How does a small protein hold on to a surface that mixes exposed backbone, greasy side chains, histidines and charges of both signs? Each asks for a different partner, and every polar group that gets buried needs compensation for the water it loses. That is the problem posed by our target, a cysteine peptidase family C39 domain-containing protein from Bacteroides. Every structure and every effect on binding here comes from computation, with nothing measured.

The target sequence: MKSNIFTVFLDNAKLKYTGFSYKYYEEHPYKYSMLGLSMMLNDYGIANKGVRTQTKDEAVKELVPPYIAHINHDFVNVYGKTDEKIFYIWRGVDIKSTYNEFVKVWDGIALIAEPDETPENLIMERIRGKIYGIQGYK

Our starting minibinder, 86 residues long: MSSKSFEEIKAFLEGNIKEDGVEYYVYFYLLEDGSIEISIYIDDEEYIFDDIDDFLEYVKDHPKILKSAKKIAKEFKEQIKYYLKR

Structure prediction before any mutation:
Amino acid sequence: MKSNIFTVFLDNAKLKYTGFSYKYYEEHPYKYSMLGLSMMLNDYGIANKGVRTQTKDEAVKELVPPYIAHINHDFVNVYGKTDEKIFYIWRGVDIKSTYNEFVKVWDGIALIAEPDETPENLIMERIRGKIYGIQGYK
Amino acid sequence: MSSKSFEEIKAFLEGNIKEDGVEYYVYFYLLEDGSIEISIYIDDEEYIFDDIDDFLEYVKDHPKILKSAKKIAKEFKEQIKYYLKR
């Protein structure tokens, strides 16, 4: 199945989705903006908020993956971290970075989501009832 | 300020303007209280505005990027309209 930043986020959050989710992102008029990504998450019933920080060194250690970060004028999927490294996907490329390397390329803007607030059955019902609520085979 | 980590924002749009080999980065924010903040970086200095008309008036001093700045500002206005309809 083809992927994009939205379907990779759903994968990282361990949410089920269908091939319609790929097309939903690709055809979205605001897909390249935080607002568009936020509204797509809202349509899937995933509570989220945009944030910015001036204290990137502290913030990168505080944020809990999965989330979306704005890096090098692009959005990436931050999907994991250890005590020493942060893991993200940029245009399909899996990158395992030190925190110092990440902070050098991160502008302090992120979209954070709380996908585990909603029970799995409730999430699938919201997705089906909105636009692309058909459960995928992931 | 003493905010340990984060300020919430409702919307963010980055514009990249390239003119005569110089890159200009413009950042548009819709803040949590509904106000707007615009940053433009020129020669590594940040200039901040709290509404689009003031930003565009300032950009008149940089006429080579004025058309692109107007286009980016229009895109941001359309995103705010889309947000407010929900």
């Amino acid at each position: 199945m083809k992927s994009n930043i939205f379907t990779v986020f759903l994968d990282n959050a361990k949410l089920k989705y269908t091939g319609f989710s790929y097309k939903y992102y690709e055809e979205h008029p605001y897909k390249y903006s935080m607002l568009g990504l936020s509204m797509m998450l809202n349509d899937y019933g995933i509570a989220n908020k945009g944030v910015r920080t001036q204290t990137k060194d502290e913030a990168v250690k505080e944020l809990v993956p999965p989330y979306i970060a704005h890096i090098n004028h692009d959005f990436v999927n931050v999907y994991g971290k250890t005590d020493e490294k942060i893991f993200y996907i940029w245009r399909g490329v899996d990158i395992k970075s030190t925190y110092n390397e990440f902070v050098k390329v991160w502008d302090g803007i992120a979209l954070i989501a709380e996908p585990d607030e909603t029970p799995e059955n409730l999430i699938m019902e919201r997705i089906r009832g909105k636009i692309y609520g058909i459960q995928g085979y992931k | 300020m003493s905010s340990k980590s984060f300020e919430e924002i409702k919307a963010f749009l980055e514009g990249n303007i390239k003119e005569d080999g110089v890159e200009y980065y413009v950042y548009f924010y819709l803040l949590e209280d509904g106000s707007i903040e615009i940053s433009i970086y020129i020669d590594d200095e940040e200039y901040i505005f709290d509404d689009i008309d003031d930003f565009l008036e300032y950009v008149k001093d940089h006429p080579k990027i004025l058309k692109s700045a107007k286009k980016i500002a229009k895109e941001f206005k359309e995103q705010i309209k889309y947000y407010l309809k929900r």

The binder's opening loop runs along a target strand, with Glu7 and Ile9 pairing backbones with the target's Arg52 and Gly50. Binder positions 12 and 14 lie near the target's His70, and the binder's second helix meets target Tyr30, Leu35 and Met39. Each mutant is built on the best design so far, the incumbent, and compared with it.

## Mutant 1

We begin with S5I, I9A, F12L and E14S, and predicted affinity is lower. In the loop, Ile5 trades a hydrogen bond to the target's Glu62 for packing against that helix. Ala9 keeps its backbone pairing but gives up its packing around target Met34, Val51 and Arg52. On the first strand, Leu12 loses target Phe75 and Ser14 loses His73. Lost packing may be the cost, though no edit is isolated.

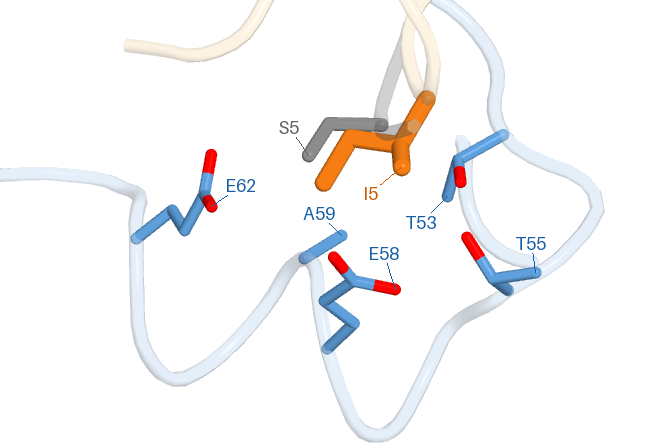
S5I beside target Thr53, Glu58, Ala59 and Glu62, with the old side chain gray, the new one orange and target residues blue. Dashes in these pictures mark polar contacts in a single prediction; the text counts only contacts that most of the models share.

## Mutant 2

I9T, F12T, E14S and Y29L together are predicted to be severely damaging. No reliable complex emerges, so we can only reason from the old contacts. Ile9, Phe12 and Tyr29 cover the target's Met34 and Ile109 between them, and smaller replacements, particularly polar threonines, probably leave that nonpolar patch poorly covered.

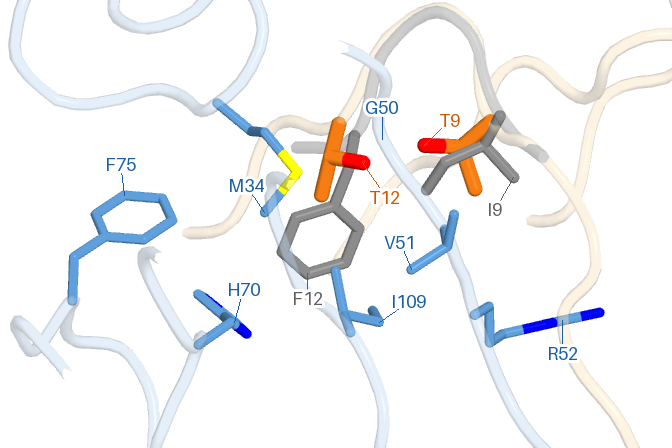
F12T and I9T with target Met34, Val51, His70, Phe75 and Ile109.

## Mutant 3

With E8R, Y29M, E37R and Q79N, predicted affinity is much lower. Binder Glu8 and Glu37 form salt bridges with the target's Lys49 and Arg52; the arginines break both and put positive charge beside positive charge. Met29 also loses target Ile109, and Asn79 leaves Tyr30. Repulsion is a plausible contributor.

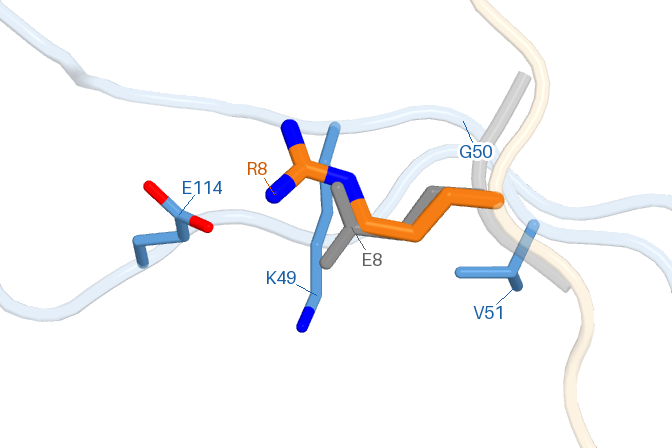
E8R with target Lys49, Gly50, Val51 and Glu114.

## Mutant 4

Next come F12N, Y29F, E37D and R86T, which are predicted to be very damaging. The mutant has no trustworthy placement on the target. Asn12 puts an amide where a ring lay against target Met34, Phe75 and Ile109, and the shorter Asp37 may struggle to reach Arg52, but both explanations are inferences.

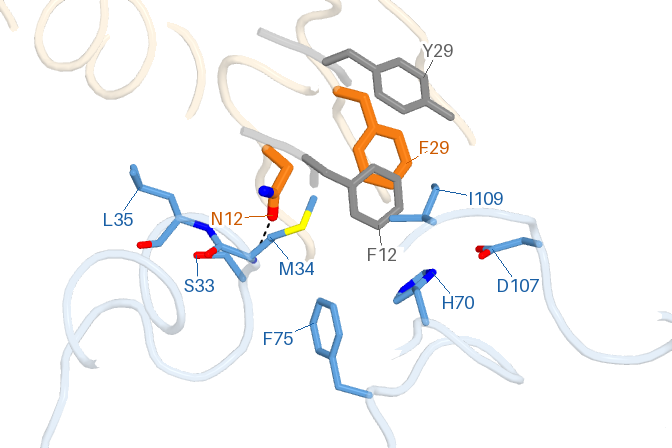
F12N and Y29F with target Met34, His70, Phe75, Asp107 and Ile109.

## Mutant 5

The combination of E14S, Y82F and R86Q is predicted to be tolerated, with no real change. Ser14 still hydrogen-bonds to the target's His70 and removes a negative charge near Asp107. Phe82 loses target His28 but keeps Tyr30 and Met39, while Gln86 gives up the salt bridge to target Asp43. That terminal charge pair looks dispensable, and the incumbent stays.

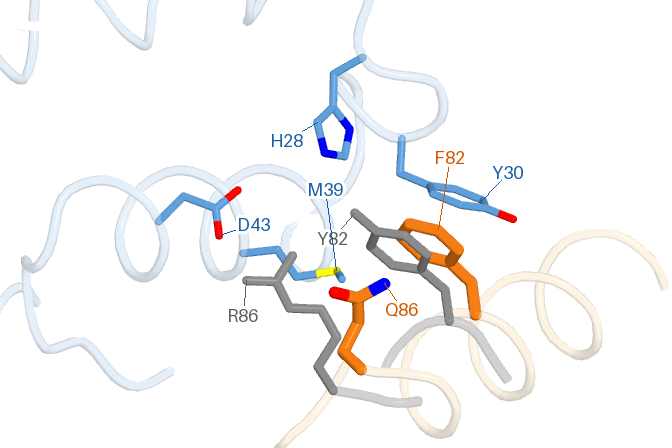
Y82F and R86Q with target His28, Tyr30, Met39 and Asp43.

## Mutant 6

Predicted affinity is higher with S5I and F12M. Ile5 keeps the backbone hydrogen bond to the target's Thr53 and, in place of serine's bond to Glu62, rests against Glu58, Ala59 and Glu62. Even glutamates offer nonpolar stems to lean on. Flexible Met12 retains target His70, Phe75 and Ile109, though not Met34, and binder Tyr27 gains a hydrogen bond to target Asp107. Either edit could be responsible, and both enter the new incumbent.

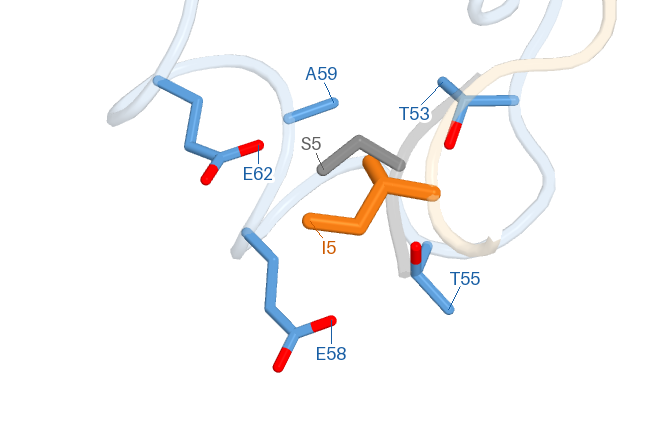
S5I with target Thr53, Thr55, Glu58, Ala59 and Glu62.

## Mutant 7

M12L with Y82L is predicted to be damaging. Leu12 exchanges the target's Phe75 for Met34. In the second helix, Leu82 keeps target Tyr30 but loses Met39, which both aromatic residues reached. The salt bridge from binder Glu8 to target Lys49 also disappears. The missing ring is a reasonable suspect, though unproven.

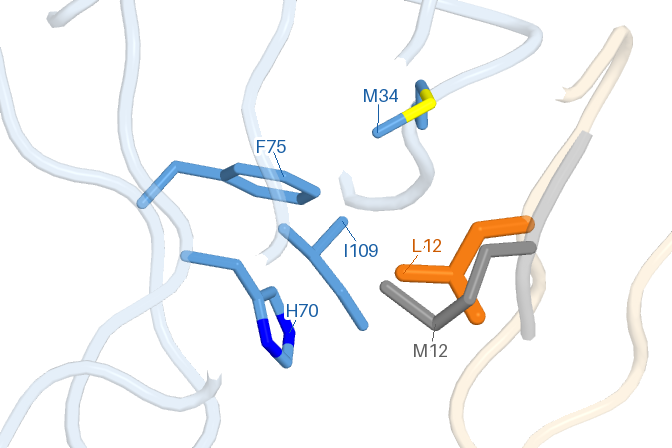
M12L with target Met34, His70, Phe75 and Ile109.

## Mutant 8

Now take I5L, I9V, E14S and I48V: predicted affinity is essentially unchanged. Leu5 loses the target's Ala59, and Val9 loses Met34 but still lies along the strand from Gly50 to Arg52. Ser14 hydrogen-bonds to target His70 and His73, and binder position 48 is outside the interface. These conservative swaps seem to preserve enough, but none is carried forward.

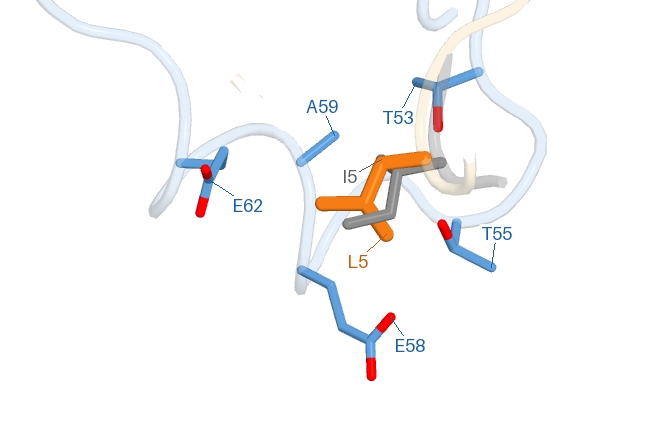
I5L with target Thr53, Glu58, Ala59 and Glu62.

## Mutant 9

For M12H, E14S and Y25G, predicted affinity is lower. His12 touches everything methionine did, plus the target's Met34, yet it brings polar nitrogens into largely nonpolar surroundings. Ser14 keeps a bond to target His73, while Gly25 removes the ring that lay against it and may loosen the binder's second strand. Touching more residues need not help.

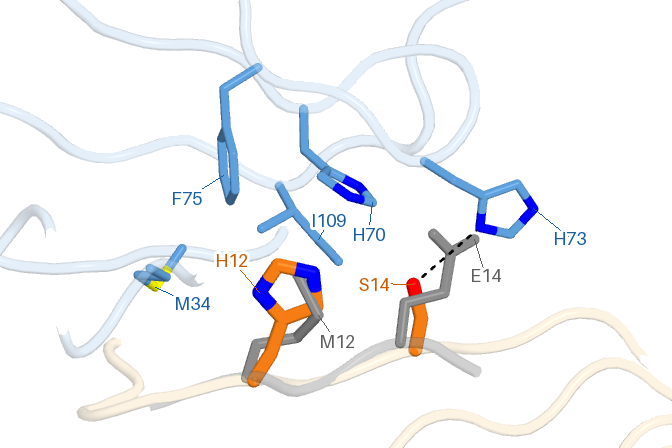
M12H and E14S with target Met34, His70, His73, Phe75 and Ile109.

## Mutant 10

S2D, E7D, I9V and E14Q are predicted to be damaging as a set. Asp7 keeps its backbone pairing with the target's Arg52 but loses the salt bridge and side-chain packing. Asp2 gains a backbone bond to target Glu62 while placing like charges together. Val9 covers less of the target strand, and Gln14 bonds to both nearby target histidines. Poorer charge matching may explain the result.

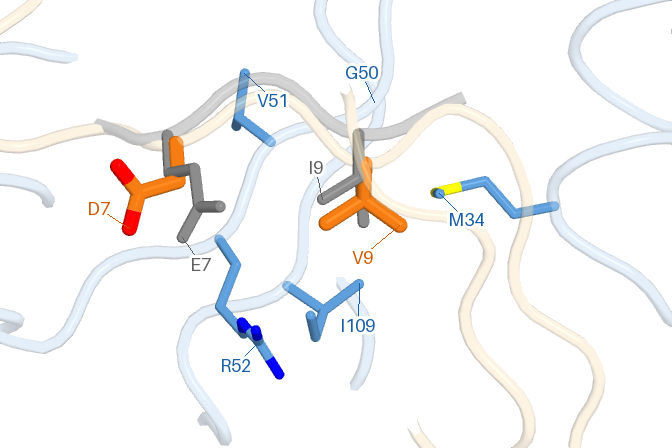
I9V and E7D with target Met34, Gly50, Val51, Arg52 and Ile109.

## Mutant 11

Combine E7D, E8Q, E37M and Q79M, and predicted affinity is far lower. Gln8 and Met37 still touch the target's Lys49 and Arg52, and Met79 adds target Leu35, but the salt bridges from binder positions 7, 8 and 37 are all gone. With no positive charge introduced, this suggests that the attraction itself matters.

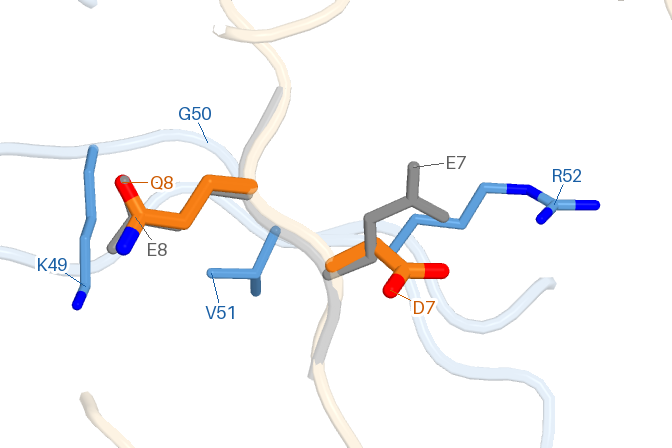
E7D and E8Q with target Lys49, Gly50, Val51 and Arg52.

## Mutant 12

A11V, M12L and Y25E are predicted to be advantageous. Val11 only grazes the target's Met34, whereas alanine sat against Leu35. Leu12 again swaps target Phe75 for Met34, and Glu25 merely brushes His73. Binder Met1 and Asn16 pick up target Leu63 and His73, while Glu8 loses its salt bridge. These contacts do not clearly explain the gain, and Leu12 has also appeared in losing mutants. All three edits join the incumbent.

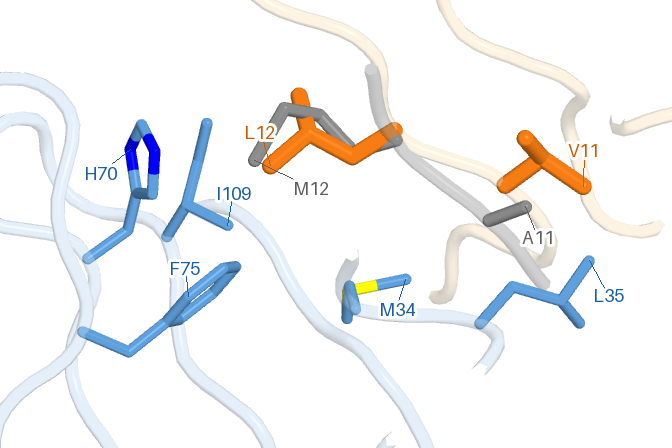
M12L and A11V with target Met34, Leu35, His70, Phe75 and Ile109.

## Mutant 13

With M1L, S2N, E14S and G15D, predicted affinity is higher. Leu1 keeps the target's Ile112 and trades Leu63 for Val51, while Asn2 just reaches Glu62. Ser14 now bonds to target His70 as well as His73, and Asp15 adds a backbone hydrogen bond to His73 where glycine had no lasting contact. A better polar fit around the histidines may be the reason. This becomes the incumbent, with all four edits.

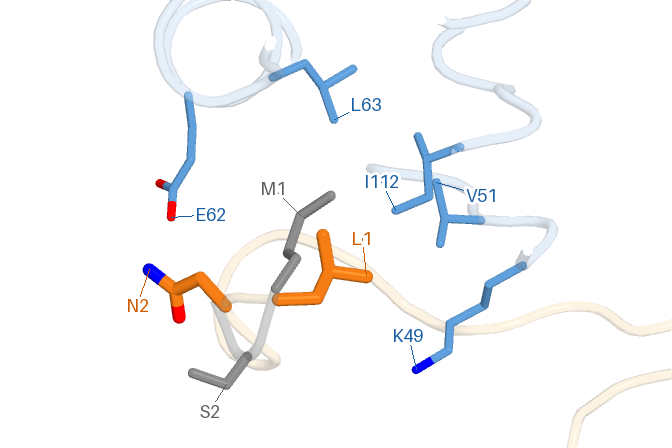
M1L and S2N with target Val51, Glu62, Leu63 and Ile112.

## Mutant 14

L1M, N2S and I5N are predicted to be tolerated, leaving things about level. Met1 still meets the target's Ile112. Asn5 keeps the backbone bond to target Thr53 and replaces packing against Ala59 with a hydrogen bond to Glu62. Since positions 1 and 2 revert without evident cost, the previous gain more likely comes from positions 14 and 15. We keep the incumbent.

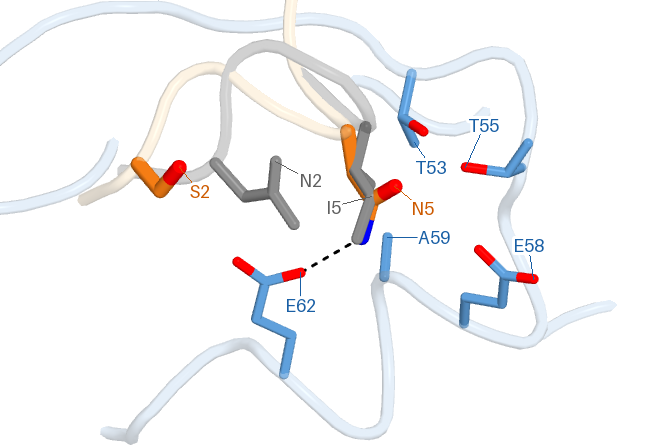
I5N and N2S with target Thr53, Glu58, Ala59 and Glu62.

## Mutant 15

The set N2A, E7R, E8F and Y29N is predicted to be heavily damaging. Arg7 turns a salt bridge with the target's Arg52 into a meeting of like charges. Asn29 loses target Ile109 and hardly reaches Arg52. Phe8 adds contact with target Val51, and Ala2 a backbone bond to Glu62, but these apparently cannot compensate.

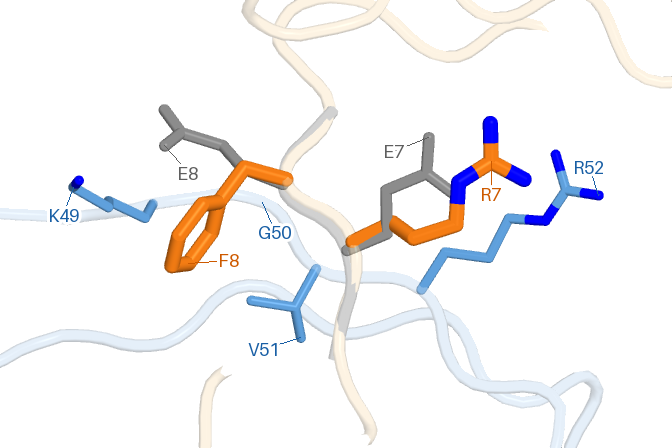
E7R and E8F with target Lys49, Gly50, Val51 and Arg52.

## Mutant 16

F6V and V11Y leave predicted affinity much lower. In the loop, Phe6 spans the target's Val51, Thr53, Ala59, Glu62 and Leu63, whereas valine reaches only Val51. Tyr11 gains packing against target Met34 and Leu35, although binder Tyr82 loses Leu35. The vacated space between target strand and helix is the likelier cause, but crowding at position 11 remains possible.

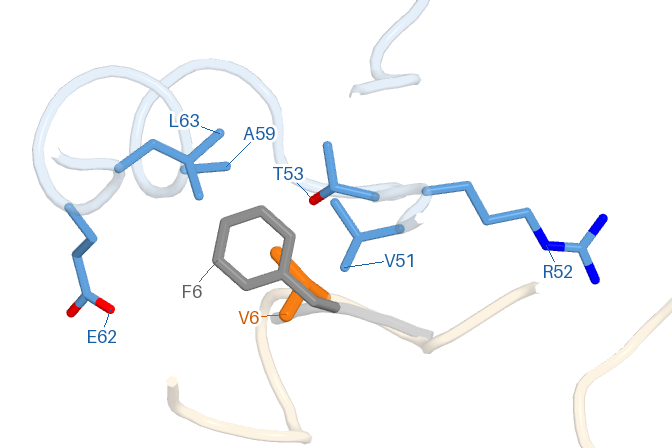
F6V with target Val51, Thr53, Ala59, Glu62 and Leu63.

## Mutant 17

E7D paired with L31A is predicted to be damaging. Asp7 has the same charge as glutamate but is one methylene shorter, and again it keeps only backbone pairing with the target's Arg52. Ala31 loses a faint contact with that arginine. Side-chain reach probably matters, though trimming Leu31 could also affect the binder's own sheet.

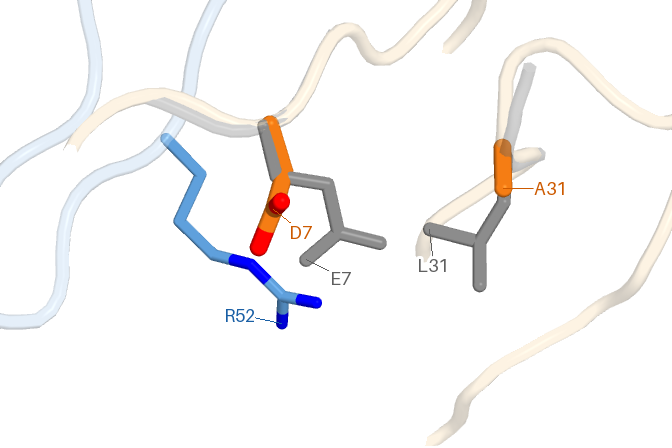
E7D and L31A with target Arg52.

## Mutant 18

For I9H, K10L and D15K, predicted affinity is lower. His9 retains the backbone pairing with the target's Gly50 but loses Arg52 and sets a polar ring against Met34 and Val51. Leu10, like lysine, only skims the target. Lys15 loses the backbone bond to target His73, and binder Tyr27 loses its bond to target Asp107. The changes at either 9 or 15 could account for this.

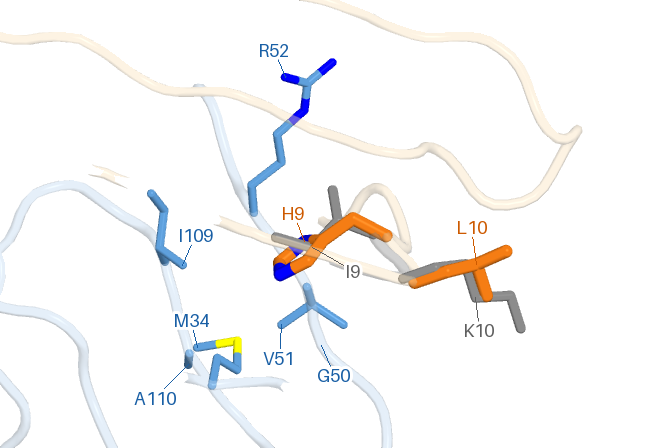
I9H and K10L with target Met34, Gly50, Val51, Arg52 and Ile109.

## What the target asks for

The best design is mutant 13, with a confidently modelled interface and a predicted affinity far higher than the start's. It carries M1L, S2N, S5I, A11V, F12L, E14S, G15D and Y25E.

Its sequence: LNSKIFEEIKVLLSDNIKEDGVEYEVYFYLLEDGSIEISIYIDDEEYIFDDIDDFLEYVKDHPKILKSAKKIAKEFKEQIKYYLKR

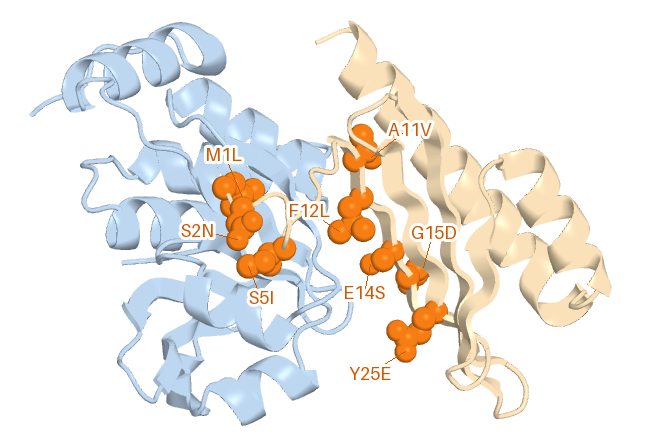
The final complex, with the target pale blue, the binder pale orange and side chains that differ from the start as orange spheres.

Most edits come in groups, so the lessons are inferences. The predictions favor a loop whose backbone pairs with the target strand, with a large aromatic at binder position 6 and a branched aliphatic, such as isoleucine, at 9. They favor leucine or methionine at 12, and keeping Tyr29, over the patch around target Ile109. Glutamates at binder positions 7 and 37 suit target Arg52, and hydrogen-bonding residues such as Ser14 and Asp15 suit the edge formed by target His70 and His73. An aromatic at binder position 82 maintains contact with target Met39, while positions 1, 2, 5 and 86 appear more forgiving.

The predictions argue against positive charge facing the target's Lys49 and Arg52, against shortening the binder's Glu7 or shrinking its Phe6, and against polar side chains at binder positions 9 and 12.